Biochemist: The target is a peptide deformylase from Spirochaetota: MVRKICYYGNPILRKKAAKVEKFDNELKELIDDMIETMYEADGVGLAAPQIGESLQIAIVDPDPSQNGLTRIVLMNPEIETIGIESEVKEEGCLSVPGIYSEVKRNLRLKVKAQDIDGSPLEFEADGFFARIIQHETDHLNGVLFVDKVIPREKSKVEKKLKELFKFHAV

The starting design is an 84-residue minibinder: MAGPLEEVLRELEQGEATLIIRDDDTGRSVPVRVLSVDAENRRYRVRVEEDPDLEQQILHLKLPSGRTRALAVFPFEKGKTYEF

Here is the predicted structure of the unmutated complex.
């Protein structure tokens, strides 16, 4: 089922999400809803708080055109940067419509998480895949990409956010 | 994380996609007239010809597949032109 997306100004986007402790059919249904919602909204990533669920769940799919072949589902993700290499690229967020801006992200990550059955996952990510993972795990800590825009973009983004917040705050 | 804006704007530029203002809570919407699109530079102009009369006003791009991409949130007014 497609879920309603929570937009900027909704307090749930600023909460630290709870760990997933039960790996049951209810979780599987939520993940199916998240996957459907992400694709319906033309996304490459989605975090559970964005649909009103304060849980540590992220969906990542760097190439949606591959019919799910590049999709990964992460419960309770923990990330650690590898090296100091970074890249500045434009990001947008399904919860922050109309704002696209440049964010500096680490190029390589070590990722630890659990799969849908609660089994451990551990892998390395780089490039665009790593960027999406950093973006989605920030959501799980109440952090939005607009908090991390490069300095020259800050005033423009802050102006746009004020308009979005006034209209969208419910 | 949202997909590339340029790609969805190309669908609008080519006449394959449309724009609506929608209240996501109620599902009510009004159409929006597209005046111009420059997908390469991520700019577009629209005209609101109907009073939205909606509590929540989100500009959505409606793709040929039926999927929608939220583009803006703004207090849209009848008879106004907006540039993004």
């Amino acid at each position: 089922m497609v879920r309603k997306i929570c937009y900027y100004g909704n307090p749930i986007l600023r909460k630290k999400a709870a760990k997933v402790e039960k790996f049951d059919n209810e979780l599987k249904e939520l993940i199916d809803d998240m996957i459907e919602t992400m694709y319906e909204a033309d996304g490459v990533g989605l975090a559970a708080p964005q649909i009103g669920e304060s849980l540590q769940i992220a969906i990542v799919d760097p190439d949606p055109s591959q019919n799910g072949l590049t999709r990964i589902v992460l419960m309770n993700p923990e990330i650690e940067t590898i090296g100091i290499e970074s890249e500045v690229k434009e990001e947008g967020c399904l919860s922050v419509p109309g704002i696209y801006s440049e964010v500096k992200r680490n190029l390589r990550l070590k990722v630890k998480a659990q799969d849908i059955d609660g089994s451990p996952l551990e892998f390395e990510a780089d490039g665009f895949f790593a960027r999406i993972i950093q973006h989605e795990t920030d959501h799980l800590n109440g952090v939005l990409f607009v908090d991390k825009v490069i300095p020259r973009e800050k005033s423009k983004v802050e102006k746009k956010l004020k308009e979005l917040f006034k209209f969208h705050a419910v | 994380m949202a997909g590339p804006l340029e790609e969805v704007l190309r669908e609008l530029e080519q006449g394959e996609a449309t724009l609506i203002i929608r209240d996501d809570d109620t599902g009510r919407s009004v159409p929006v007239r597209v005046l111009s699109v420059d997908a390469e530079n991520r700019r577009y102009r629209v005209r609101v010809e109907e009073d939205p009369d909606l509590e929540q006003q989100i500009l959505h791009l409606k793709l040929p597949s039926g999927r929608t991409r939220a583009l803006a949130v703004f207090p849209f007014e009848k008879g106004k032109t907006y540039e993004f």

Where do they meet?

Structural biologist: The binder's N-terminus sits among target V44, G45, E91, I132 and H135. A binder strand runs past target E40, D42 and G98 toward L164 and F167. All structures and outcomes here are computed, not measured.

Biochemist: The first candidate puts Q56E+S65N into the binder. Is predicted binding better?

Structural biologist: Not better; about unchanged. Q56 only grazes target H168, whereas E56 forms a salt bridge with target K4, to no evident benefit. Position 65 makes no lasting contact either way.

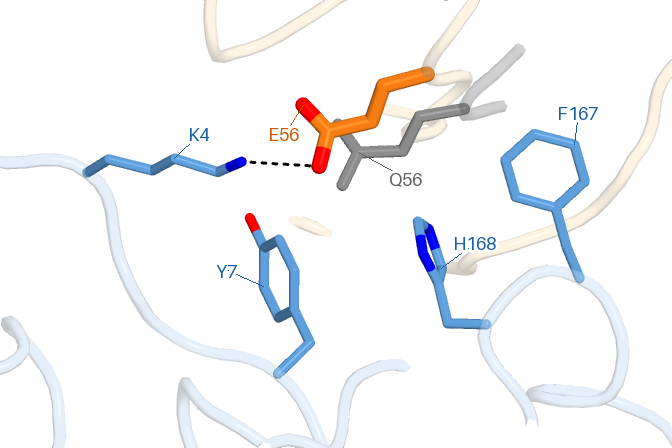
Q56E beside target K4, Y7, F167 and H168, with the old side chain gray, the new one orange and target residues blue. In every panel, a dashed line is a polar contact in that particular model; the text goes by what most predictions agree on, which may be fewer bonds.

Biochemist: Does A2R+V73T represent an improvement in predicted binding?

Structural biologist: No, a large regression. R2 keeps the backbone hydrogen bond to target G92 and adds contacts with L94 and Y100. T73 trades target F167 for F165, and binder T68 loses its backbone bond to target E40. A polar threonine may suit the hydrophobic patch poorly, but either replacement could be responsible.

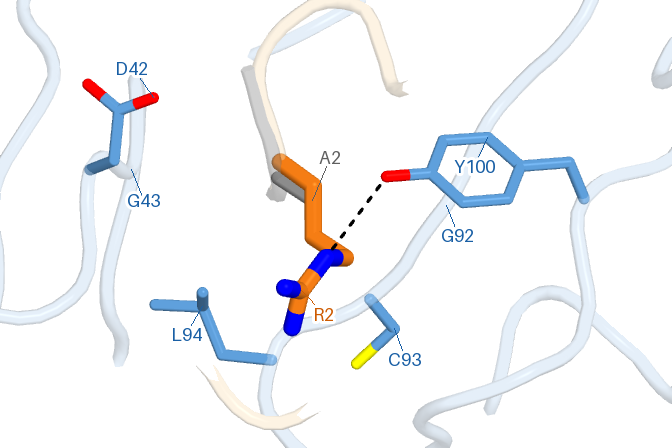
A2R with target G92, C93, L94 and Y100.

Biochemist: Is L5N+Q57R a predicted upgrade?

Structural biologist: No, a downgrade. N5 still lies against target Y100, though an amide is probably a poorer partner than leucine for that ring. R57 also gives up glutamine's packing on target F167.

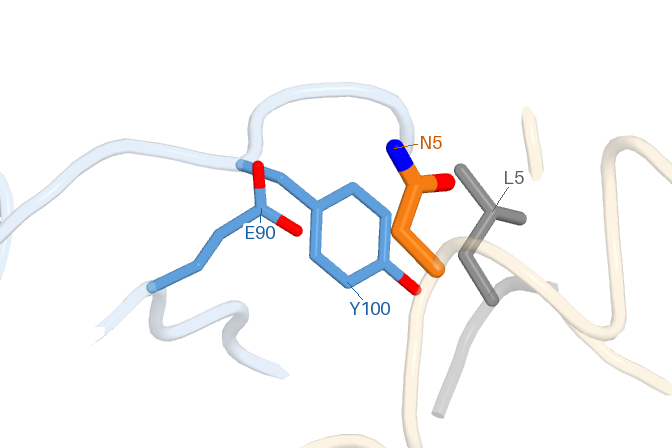
L5N with target E90 and Y100.

Biochemist: True or false: with M1E+T68Y, the binder is no longer predicted to bind as well as the running best.

Structural biologist: True, and by a wide margin. E1 keeps methionine's backbone bonds but loses contact with target R131 and I132, and brings a negative charge near target E91. I suspect repulsion, though Y68, which retains the backbone bond to target E40, could contribute.

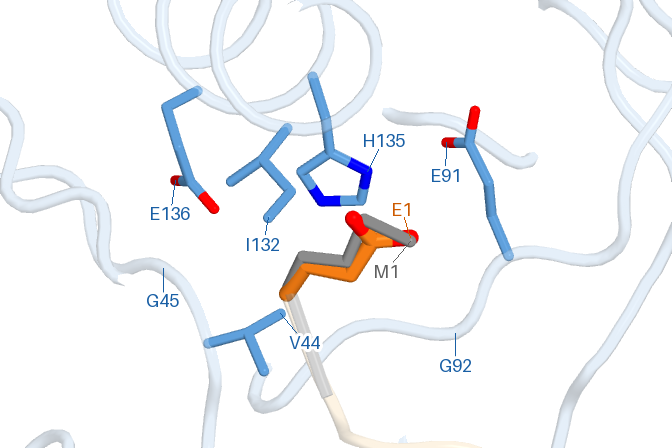
M1E with target V44, E91, I132 and H135.

Biochemist: Is predicted binding better after M1K+A72V?

Structural biologist: No, much the same. K1 reproduces methionine's contacts, plausibly because its long chain packs similarly and its charge suits the acidic neighbors. A72 just brushes target P97, while V72 packs against L164.

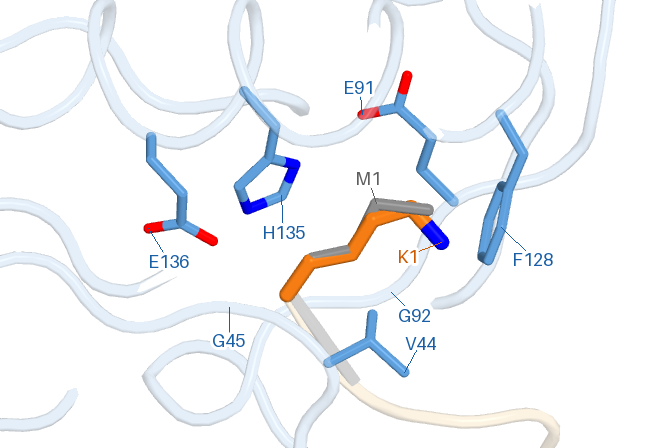
M1K with target V44, E91, H135 and E136.

Biochemist: Does M1V+P75I improve predicted binding?

Structural biologist: No, it's neither better nor worse. The shorter V1 loses target E91 and R131 but keeps V44, I132, H135 and the backbone bonds. I75 adds target K166 to proline's contact with F167. So position 1 seems to tolerate less packing, which fits charge being glutamate's problem.

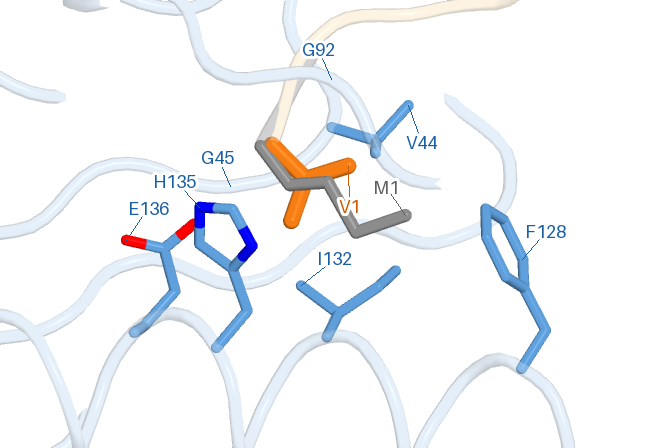
M1V with target V44, G45, I132 and H135.

Biochemist: Is R67I+L71W an upgrade in the predictions?

Structural biologist: No, a downgrade. R67 hydrogen-bonds to the backbone of target Y39 and lies against E40; I67 touches D42 instead. W71 preserves the backbone bond to target G98. Removing a positive charge beside two target carboxylates may be the cost.

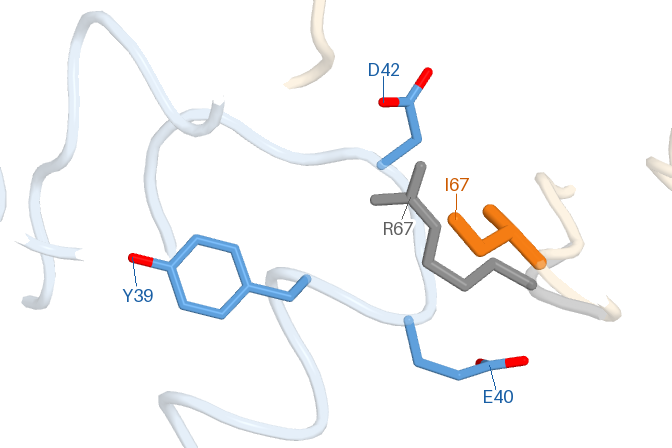
R67I with target Y39, E40 and D42.

Biochemist: True or false: D24E+R67W falls short of the running best in predicted binding.

Structural biologist: True, it's expected to bind less well. E24 keeps aspartate's hydrogen bond to target Y7 and adds packing on K4 and Y7. W67 covers target E40 and D42, but lacks arginine's charge and its bond to Y39.

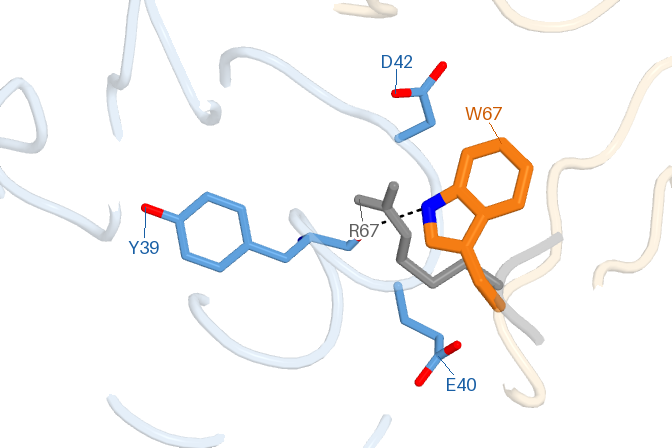
R67W with target Y39, E40 and D42.

Biochemist: Is binding predicted to be better after R67W+A70D?

Structural biologist: No, it's worse. This time W67 hydrogen-bonds to target D42, and D70 adds a bond to target Y7 while keeping alanine's contact with P97. Binder E6 and E7 also approach target E90 and D42, pairing like charges. All three candidates lacking R67 decline, suggesting it matters, though each carries a second replacement.

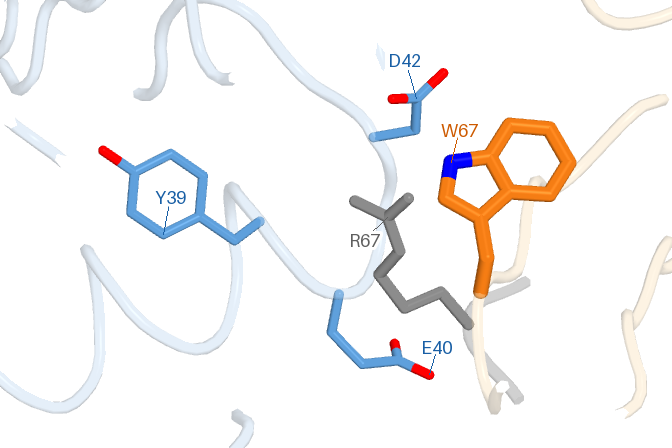
R67W with target Y39, E40 and D42.

Biochemist: Does R42K+A72L represent a predicted improvement?

Structural biologist: No, it comes out level. Binder K42 forms the same salt bridge with target E90 as arginine, so either positive side chain seems to serve. L72, like alanine, only skims the target around P97.

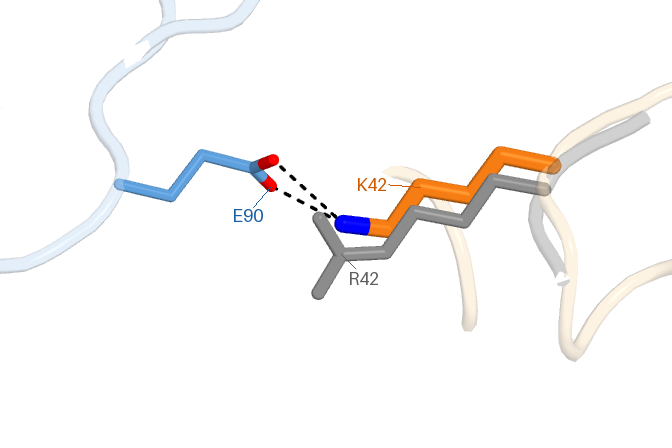
R42K with target E90.

Biochemist: Is A2V+T68M a predicted upgrade?

Structural biologist: Yes, an upgrade, and it becomes the running best. V2 keeps the backbone bond to target G92 and trades C93 for L94 and Y100. Arginine reached those too, so any advantage may lie in valine being compact and nonpolar. M68 keeps the backbone bond to target E40. Binder R22 gains a salt bridge with that glutamate, while binder G3 loses its bond to target D42. I can't divide the credit between the replacements.

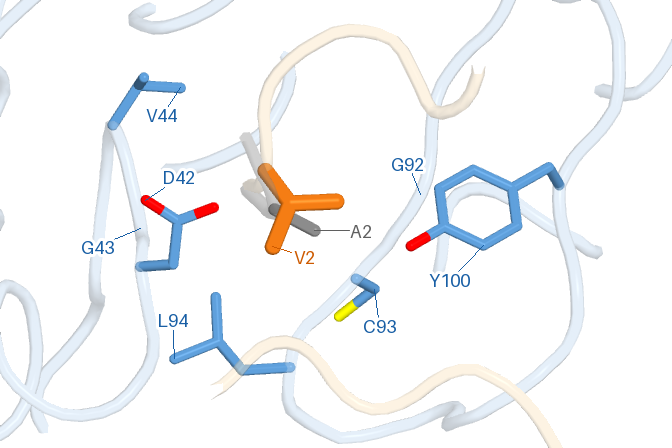
A2V with target G92, C93, L94 and Y100.

Biochemist: True or false: adding D25W+Q56R leaves predicted binding below that of the new running best.

Structural biologist: False; it's expected to bind about as well. W25 gives up aspartate's salt bridge with target K4, and R56 only grazes target H168, where glutamine now packs. Binder R22 loses its salt bridge too, so these contacts appear dispensable.

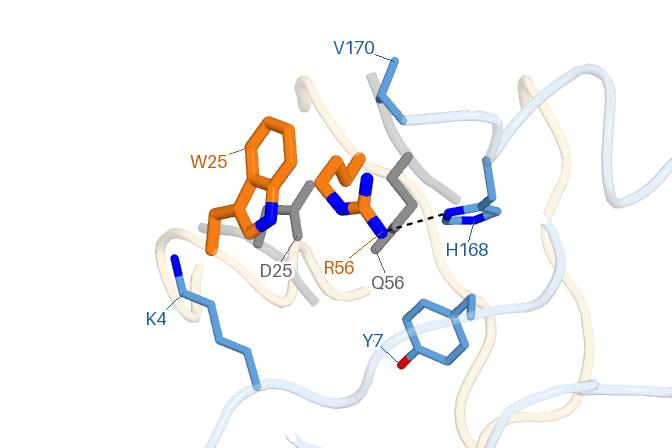
Q56R and D25W with target K4, Y7, H168 and V170.

Biochemist: Is predicted binding better after R69K+F74E?

Structural biologist: No, it's worse. K69 retains the salt bridge with target D42 but loses arginine's hydrogen bond to Y100, and binder L5 comes off that tyrosine as well. E74 loses phenylalanine's slight touch on target F167. Arginine's branched tip may be needed to link D42 and Y100, though the new glutamate could also hurt.

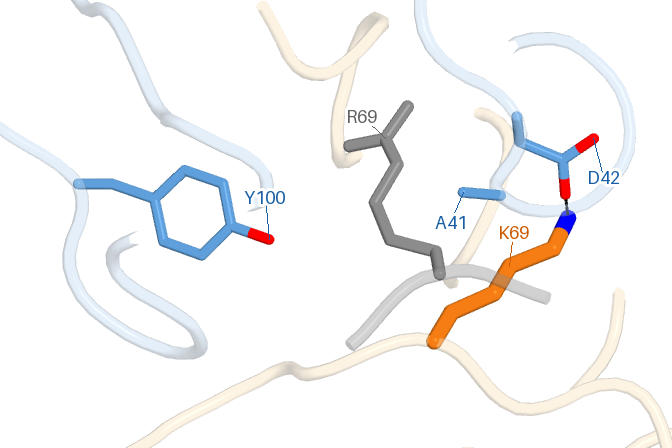
R69K with target A41, D42 and Y100.

Biochemist: Does F74Y+P75R represent an improvement in predicted binding?

Structural biologist: Yes, an improvement, and both carry forward into the running best. Y74 packs against target F167, which F74 hardly reaches, and R75 maintains proline's contact with it. Closer aromatic packing is a plausible explanation, but neither replacement appears alone.

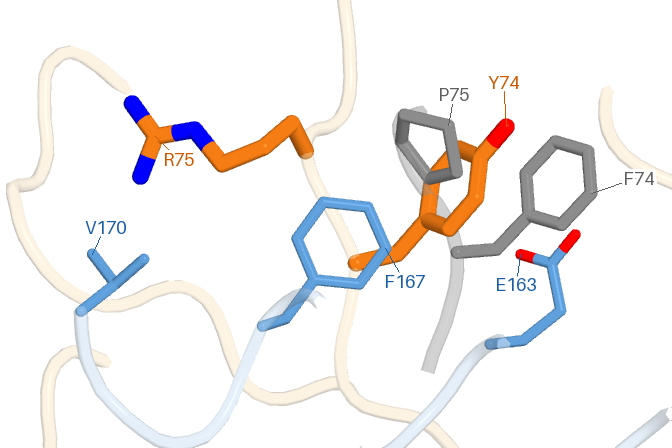
P75R and F74Y with target E163, F167 and V170.

Biochemist: Is V8F+Y74F a predicted upgrade?

Structural biologist: No, a steep downgrade. Restoring F74 loosens the contact with target F167. F8, in the binder's helix, presses on target D42, which valine scarcely touches, and binder R22 and R67 lose their contacts around target Y39, E40 and D42. The bulky ring may disturb that region, so the reversion can't take all the blame.

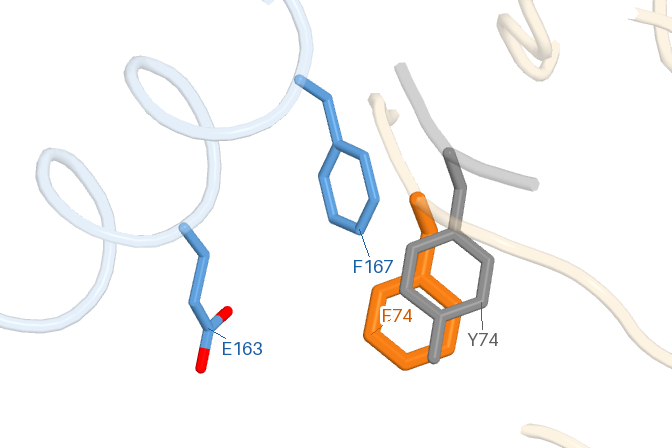
Y74F with target E163 and F167.

Biochemist: True or false: with V73L+R75M, predicted binding no longer matches the running best.

Structural biologist: False; it holds about even. L73 keeps target L164 and trades F167 for Y7 and P97. M75 packs on target F167 as arginine does, suggesting that a charge isn't essential there.

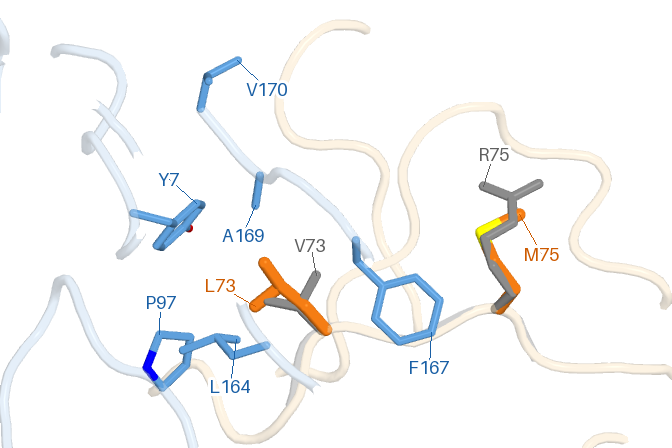
V73L and R75M with target Y7, P97, L164 and F167.

Biochemist: Which design is best overall?

Structural biologist: The one carrying A2V+T68M+F74Y+P75R, which has a confidently modelled interface and is predicted to bind far better than the start: MVGPLEEVLRELEQGEATLIIRDDDTGRSVPVRVLSVDAENRRYRVRVEEDPDLEQQILHLKLPSGRMRALAVYRFEKGKTYEF

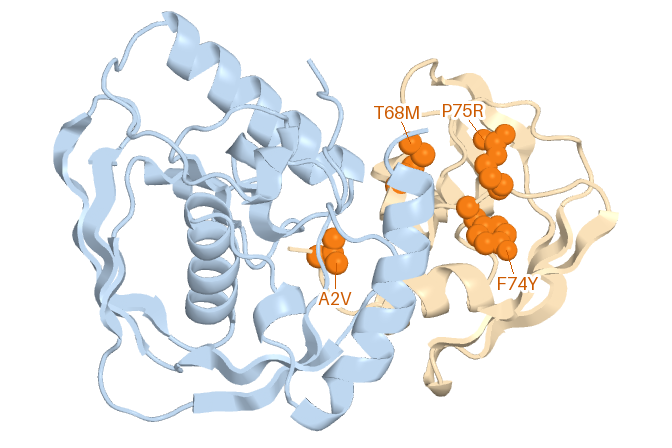
The whole final complex, with the target pale blue, the binder pale orange and side chains that differ from the start as orange spheres.

Biochemist: What does this target want from a binder?

Structural biologist: The predictions favor an N-terminus held by backbone bonds to target V44, G45, G92 and E136, with methionine, lysine or valine at binder position 1 and valine at 2. Binder positions 68 and 71 bond through their backbones to target E40 and G98, with methionine at 68 in the best design.

The acidic target surface appears to suit positive charge: arginine at binder 67 and 69 near target D42, and arginine or lysine at binder 42 facing target E90. Target Y100 is best served by leucine at binder 5, and target L164 and F167 by valine or leucine at binder 73 and tyrosine at 74. Binder position 75 is more permissive.

With the caution that the replacements come in pairs, the predictions favor avoiding glutamate at binder 1 or 74, arginine at 2, polar residues at 5 or 73, a bulky ring at 8, and the loss of either R67 or R69.